# Mutating a nanobody against an Oceanospirillum cyclase

The target is a cyclase from Oceanospirillum, possibly a single domain of it.

Target sequence: MAMFVVNHKVNDFSTWKLVYDAHQATRNKFGIHDHFVIQSENDPNDVTIIGEGTEQHLRAFLASDELLNAMHSAGVIGEPKVIVGEDCL

Starting nanobody, numbered sequentially along the chain: QVQLQESGGGLVQPGGSLRLSCAASGLTSSPYELSWYRQAPGKERELVATTFSFFTYTQYADSVKGRFTISRDNAKNTVSLQMNSLKPEDTAVYYCNLGGYRSGKEYEYWGQGTQVTVSS

Here is the predicted structure of the unmutated complex.
Amino acid sequence: MAMFVVNHKVNDFSTWKLVYDAHQATRNKFGIHDHFVIQSENDPNDVTIIGEGTEQHLRAFLASDELLNAMHSAGVIGEPKVIVGEDCL
Amino acid sequence: QVQLQESGGGLVQPGGSLRLSCAASGLTSSPYELSWYRQAPGKERELVATTFSFFTYTQYADSVKGRFTISRDNAKNTVSLQMNSLKPEDTAVYYCNLGGYRSGKEYEYWGQGTQVTVSS
Repeated sequence: MAMFVVNHKVNDFSTWKLVYDAHQATRNKFGIHDHFVIQSENDPNDVTIIGEGTEQHLRAFLASDELLNAMHSAGVIGEPKVIVGEDCL
Repeated sequence: QVQLQESGGGLVQPGGSLRLSCAASGLTSSPYELSWYRQAPGKERELVATTFSFFTYTQYADSVKGRFTISRDNAKNTVSLQMNSLKPEDTAVYYCNLGGYRSGKEYEYWGQGTQVTVSS
């Protein structure tokens, strides 16, 4: 299992969150499990998602129409930044 | 259909540099993962570097970190691999690979490869 961190801006957090929550079944299908959804204190539309999945599942998800379509519907702006790694605690 | 063509291989001295390019044609607007693999004689094909069409995320094999850089140009549908500080053990045929998921189905395409030889 790998840990991932995804950061991106959105047009409107409340709209984004509704779409994000509605797509939980799609994430589960890919074996992707979020743990935290974080709004920046200084910008409520700067969103960070922390979760886990296998590296294979994450690569498949990142190259899927399902994720791209969800991001467009949710109002994600620009290219999300992704970090993948291990929990060192 | 999707076709991949590698270029930029050749013979170089140790410590030298090469820049490989992968030109993709027949792409749709669907997202994809594009990777460089390499295969040395008598060895298994191994992942070298990977990038994604719509995400700022790259991954490198441990043996090439700090020396190789993958980059993409979505407008030209090209992905490049800048290879610096080349070593004899980098000698291999380098392949680009494109994959993704469309309508729940996995797809994958391979280029024909370009030879990189690092020798004095």

All structures and binding outcomes here are computational estimates, and none has been measured.

## 1. S35T+F55R

For S35T+F55R, the predicted effect on binding is strongly unfavorable, and the starting design remains the incumbent. The mutant has no reliable modelled pose. In the incumbent, S35 only grazes the target's R59, whereas F55 in CDR2 lies against a hydrophobic patch formed by the target's L62, L67, M71, P80 and V82. Burying a charged arginine there is probably costly, although this pair alone cannot separate the two mutations.

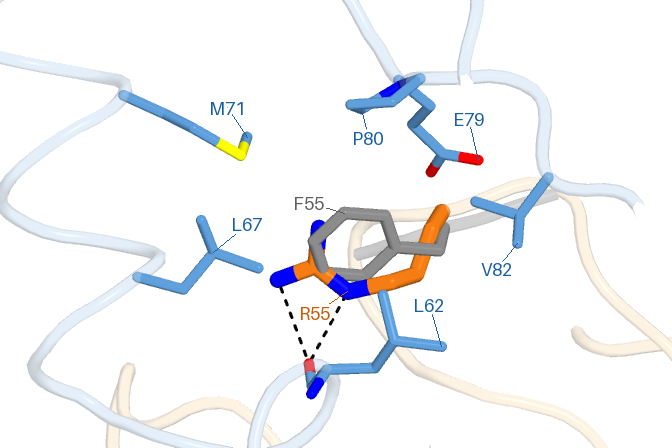
F55R beside target L62, L67, M71, P80 and V82, with the old side chain gray, the new one orange and target residues blue. Here and below, any dashes link polar atoms that lie close in one sampled model; the text counts only contacts that most of the models share.

## 2. P31M+F52L

Given P31M+F52L, predicted binding stays level, so the incumbent stands. In CDR1, P31 rests against the target's A63, S64, D65 and L68, while methionine reaches toward L62, L67, L68 and M71. In CDR2, shrinking F52 to leucine keeps the contact with target L62 but gives up R59 and A63. Neighboring contacts also shift, and the gains and losses may roughly cancel.

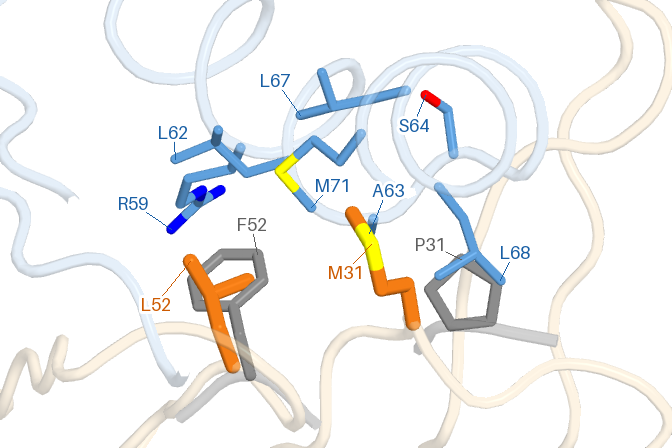
P31M+F52L with target R59, L62, A63, L67, L68 and M71.

## 3. G104H

Placed in the incumbent, G104H shifts predicted binding unfavorably and is discarded. This CDR3 glycine only brushes the target's E66. Histidine adds contacts with target K29 and F30, and its backbone hydrogen-bonds to E66, so the contacts do not explain the decline. One possibility is that the loop needs a backbone shape that glycine adopts more easily.

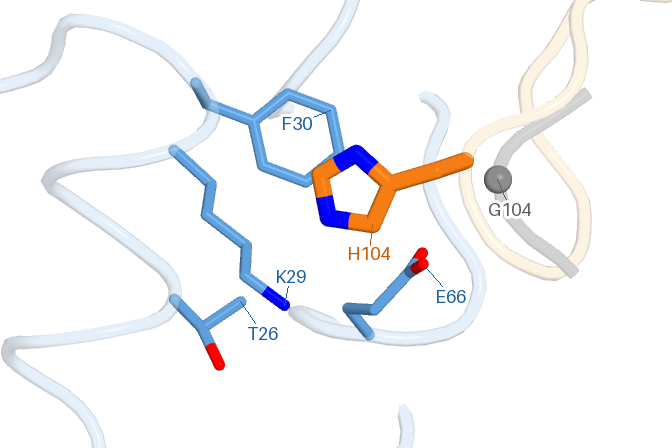
G104H with target T26, K29, F30 and E66.

## 4. Y57F

If Y57F is applied, binding is predicted to stay flat, and the incumbent keeps its tyrosine. Either ring at this CDR2 position lies against the target's L62, V82 and V84. The mutation removes only the hydroxyl, which seems to contribute little on this nonpolar surface.

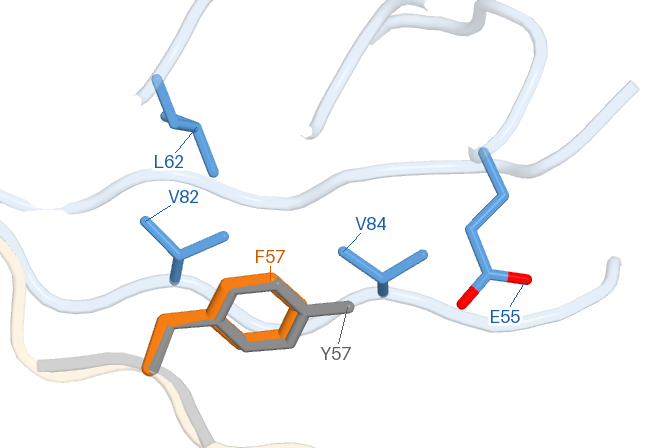
Y57F with target E55, L62, V82 and V84.

## 5. P31Y

The prediction for P31Y is strongly unfavorable, and proline stays. Its compact ring sits against the target's A63, S64, D65 and L68, but with tyrosine the complex cannot be modelled with confidence. Flexible methionine was accommodated here alongside F52L, so the problem may be tyrosine's rigid bulk more than the loss of proline itself.

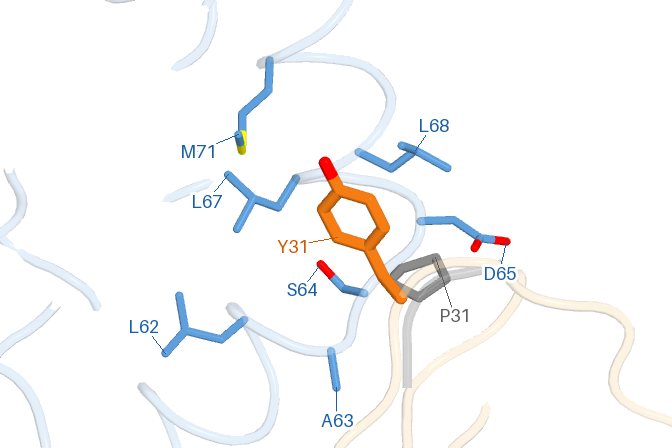
P31Y with target A63, S64, D65 and L68.

## 6. P31R+G99R

With P31R+G99R, predicted binding drops, and neither mutation is kept. R31 retains only L68 of the proline's target partners, while R99 in CDR3 skims target A63 just as glycine did. The binder's Y57 gains a hydrogen bond to target R59, but Y57 and F54 lose their contacts with target L62 and L68, respectively. The arginines appear to cost nonpolar packing without forming salt bridges, though either could be responsible.

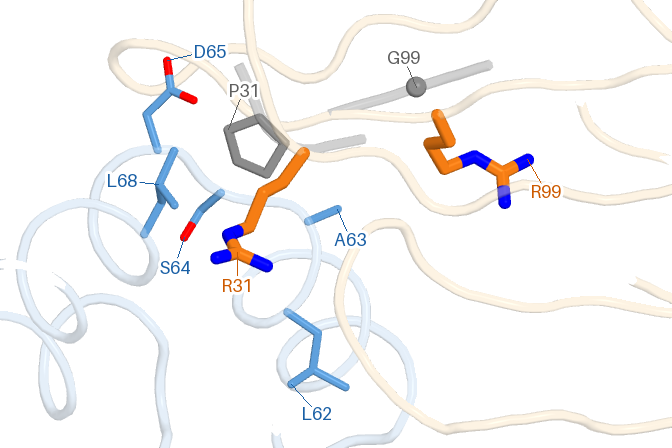
P31R+G99R with target L62, A63, S64, D65 and L68.

## 7. T56H

Introducing T56H leaves predicted binding where it was, and the incumbent holds. T56 in CDR2 hydrogen-bonds to the target's E79, touches K81, and pairs backbone to backbone with P80 and V82. Histidine gives up the E79 bond but lies along E79, P80 and K81 and preserves the pairing. Main-chain bonds can survive a change of side chain, which may explain the tolerance.

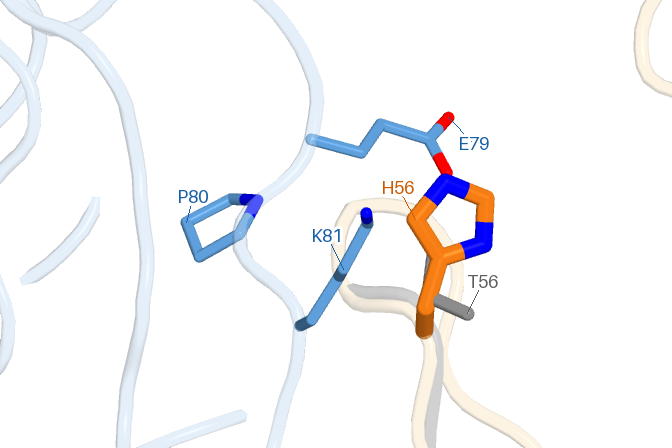
T56H with target E79, P80 and K81.

## 8. Y101T

If the binder receives Y101T, binding is expected to stay flat, so the mutation is not adopted. Y101 in CDR3 contacts the target's F30, A60 and S64, and its backbone bonds to those of A63 and D65. Threonine keeps the backbone bonds and the S64 contact while losing F30 and A60. The large ring seems to offer little net benefit.

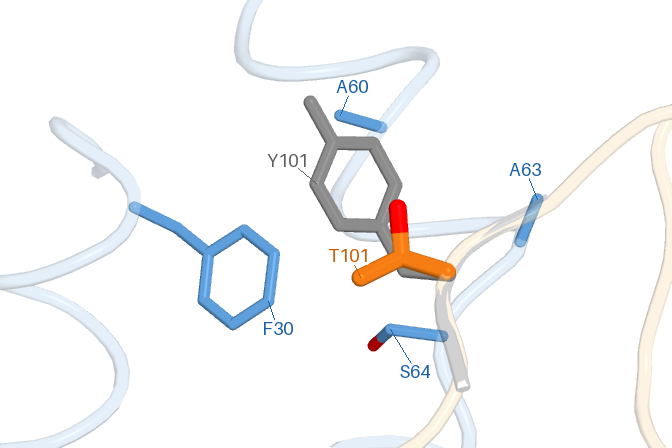
Y101T with target F30, A60, A63 and S64.

## 9. Y101V

Y101V is predicted to be favorable, and this mutant becomes the incumbent. Valine keeps tyrosine's contacts with target F30, A60 and S64, along with the backbone bonds to A63 and D65. It is shaped like threonine but has a methyl in place of the hydroxyl. Comparing the three suggests that this site suits a side chain that is both compact and nonpolar.

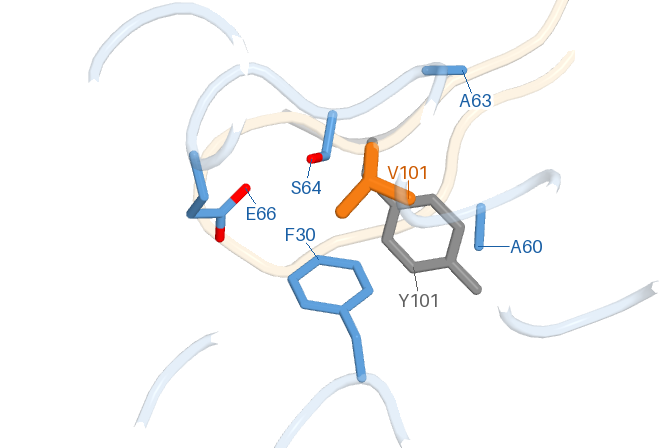
Y101V with target F30, A60, A63, S64 and E66.

## 10. F54L

Predicted binding stays level with F54L, leaving the Y101V design as the incumbent. Leucine at this CDR2 position meets the target's L68, as phenylalanine did, so that contact seems not to require a ring. The binder's T56 loses its hydrogen bonds to target E79, P80 and V82, while its S30 gains one to D65, with no clear net effect.

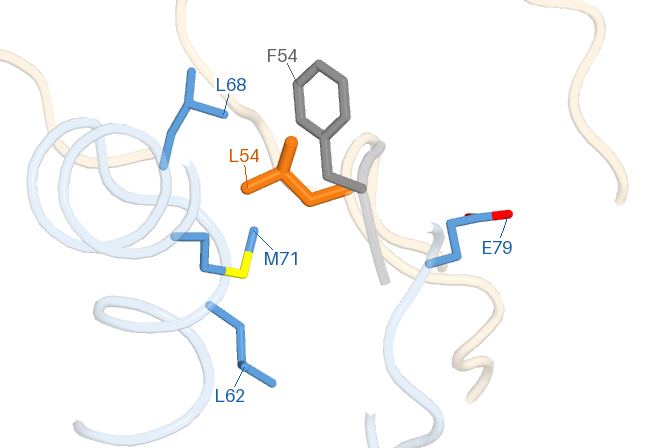
F54L with target L62, L68, M71 and E79.

## 11. F54H

Added to the incumbent, F54H shifts predicted binding favorably and is carried forward with Y101V. Histidine rests against the target's L68, just as phenylalanine did, so the contacts leave the gain unexplained. Its smaller, more polar ring might sit more comfortably at the margin of the hydrophobic patch, but that is conjecture.

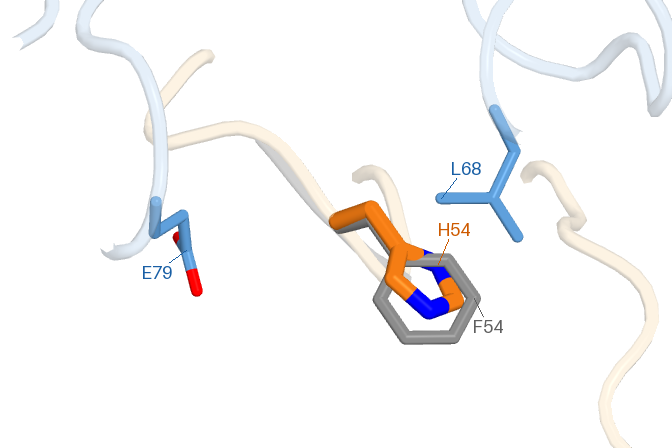
F54H with target L68 and E79.

## 12. Y32M+S103G

If Y32M+S103G is applied, predicted binding stays flat, and the incumbent is unchanged. In CDR1, Y32 only grazes the target's A63, whereas methionine settles against A63 and L68. However, the neighboring P31 loses target A63, S64 and D65, so the packing appears merely redistributed. In CDR3, G103 keeps serine's hydrogen bond to target D65, which is made through the backbone.

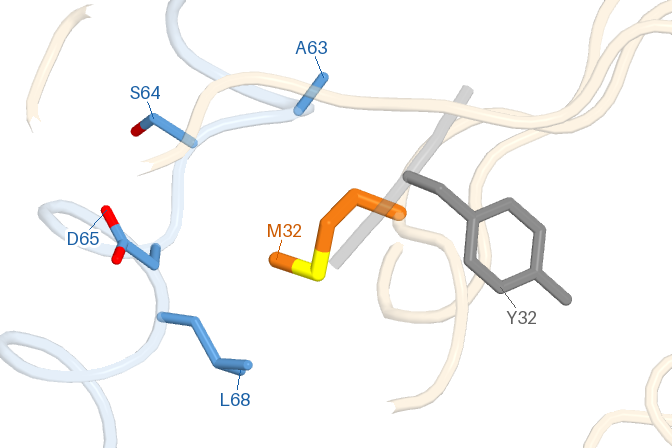
Y32M with target A63, S64, D65 and L68.

## 13. V101Y

The reversion V101Y is predicted to be unfavorable, so valine stays. With H54 now present, tyrosine keeps the backbone bonds to target A63 and D65 and the contact with S64, but misses F30 and A60. The bond from binder S103 to target D65 also disappears, while S30 gains one. Valine has now outperformed tyrosine in two backgrounds, supporting the idea that a compact side chain fits better.

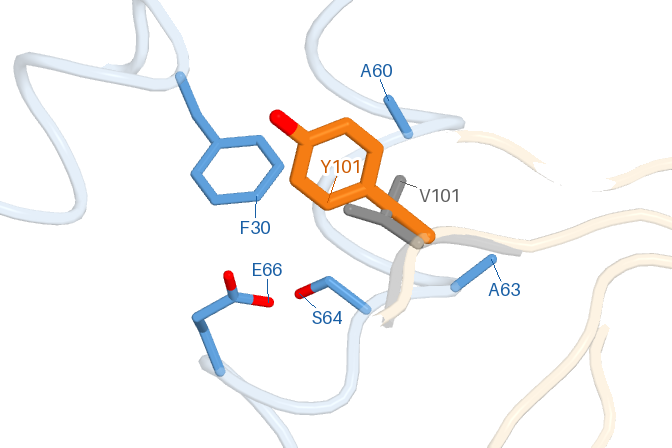
V101Y with target F30, A60, A63, S64 and E66.

## 14. G100S

Given G100S, computed binding stays level, and the incumbent retains glycine. Either residue at this CDR3 position makes only glancing contact with the target's A63. Elsewhere, binder R102 gains contact with target D65 and F52 loses A63. A small side chain seems tolerated here without adding anything useful.

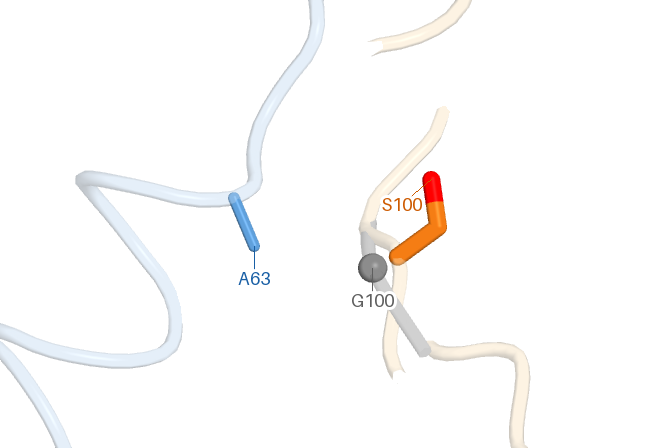
G100S with target A63.

## 15. F52W+Y57T

In the incumbent, F52W+Y57T shifts predicted binding sharply downward and is rejected. Tryptophan touches the same target residues as F52: R59, L62 and A63. Threonine contacts target V82 and hydrogen-bonds to its backbone, but cannot cover L62 and V84 as Y57 did. Binder T56 also loses backbone bonds to target E79 and V82, and S103 loses its bond to D65. Lost hydrophobic cover at 57, crowding at 52, or both could account for the fall.

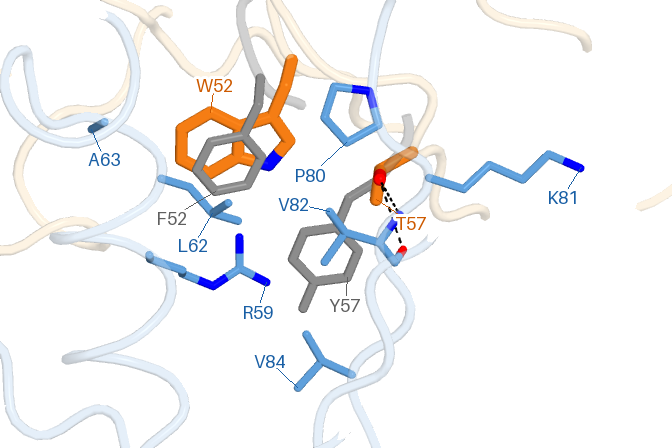
F52W+Y57T with target R59, L62, A63, V82 and V84.

## 16. S35T

If S35T is applied alone, binding is predicted to stay flat, and the incumbent stands. Threonine, like serine, only brushes the target's R59. Although the background has changed since mutant 1, this result points to F55R as the likely cause of that large loss.

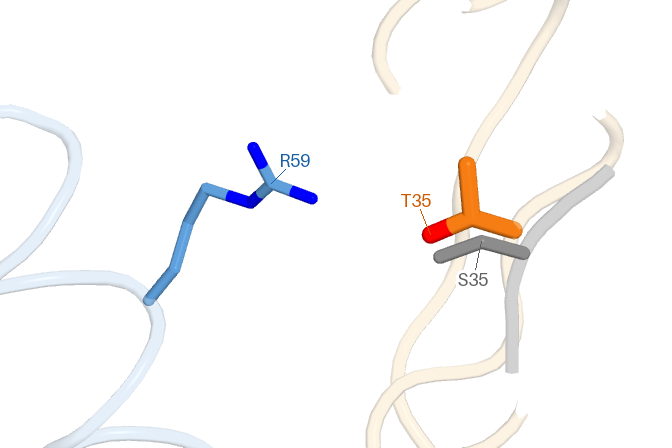
S35T with target R59.

## 17. S30G+T56V

The predicted effect of S30G+T56V is favorable, and both mutations join the incumbent. Binder S30 has no persistent target contact at this stage, and glycine only grazes target L68. V56 gives up threonine's hydrogen bonds to target E79 but keeps the K81 contact and the backbone pairing with P80 and V82. Valine's preference for extended backbones could support that pairing, or glycine could relax CDR1. Neither mutation is tested alone, so the credit belongs to the pair.

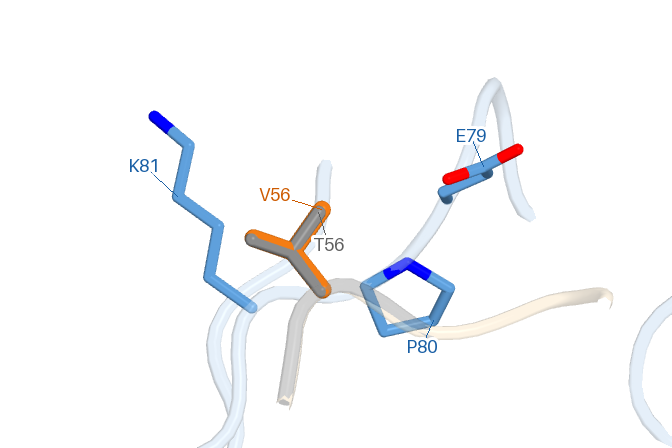
T56V with target E79, P80 and K81.

## 18. H54M

With H54M, predicted binding stays level, so histidine is retained. Methionine also lies against the target's L68, and binder G104 gains a backbone hydrogen bond to target E66. Because a nonpolar, ringless side chain does about as well, histidine's polarity is unlikely to be a requirement.

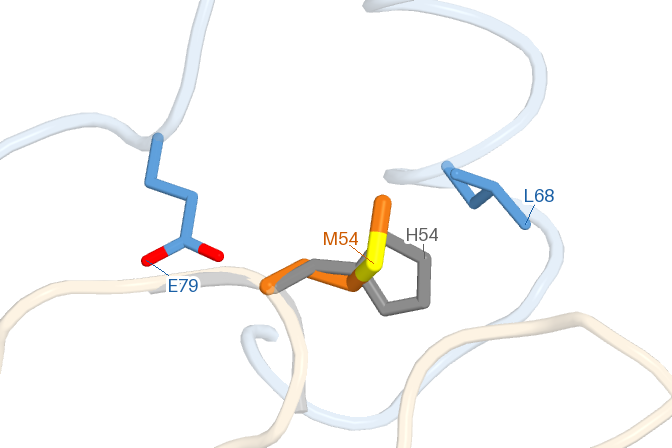
H54M with target L68 and E79.

## The final design

The best design is mutant 17, which carries S30G+F54H+T56V+Y101V. It has a confidently modelled interface and is predicted to bind far better than the starting nanobody.

Final sequence: QVQLQESGGGLVQPGGSLRLSCAASGLTSGPYELSWYRQAPGKERELVATTFSHFVYTQYADSVKGRFTISRDNAKNTVSLQMNSLKPEDTAVYYCNLGGVRSGKEYEYWGQGTQVTVSS

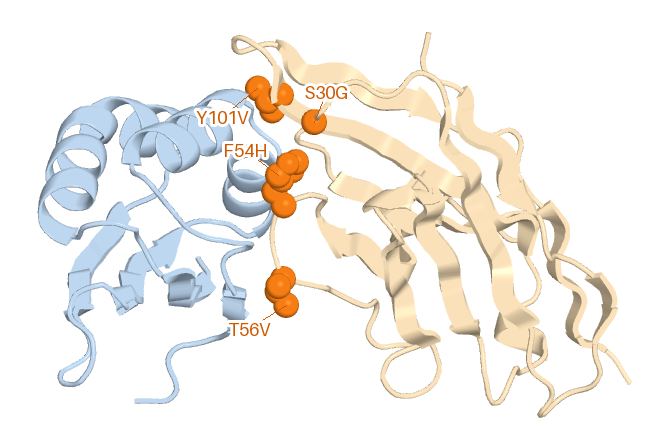
The final complex, with the target pale blue, the binder pale orange and the side chains that differ from the start as orange spheres.

## What the target wants from a binder

The predictions favor hydrophobic cover from CDR2. Binder F55 occupies the patch around target L62, L67, M71, P80 and V82, while F52 covers R59, L62 and A63. Position 57 covers L62, V82 and V84 about equally well with tyrosine or phenylalanine. Position 56 pairs with the target's backbone at P80 and V82 and need not hydrogen-bond to E79, with valine favored in combination with G30. At 54, histidine or methionine serves against target L68.

Around target residues 63 to 65, the predictions favor compact side chains: proline at binder position 31 and valine at 101, with the backbones of 101 and 103 supplying hydrogen bonds. The modelled interface also retains salt bridges from binder E33 to target R59 and from framework R72 to target E79, plus a hydrogen bond from binder Q59 to target E55, though no mutant tests these positions.

The predictions argue against tyrosine at 31, histidine at 104, a return to tyrosine at 101 and, by inference, arginine at 55. They also disfavor the pairs P31R+G99R and F52W+Y57T. Overall, they reward side chains that fit the existing contact surface, and added contacts alone are a poor guide to improvement.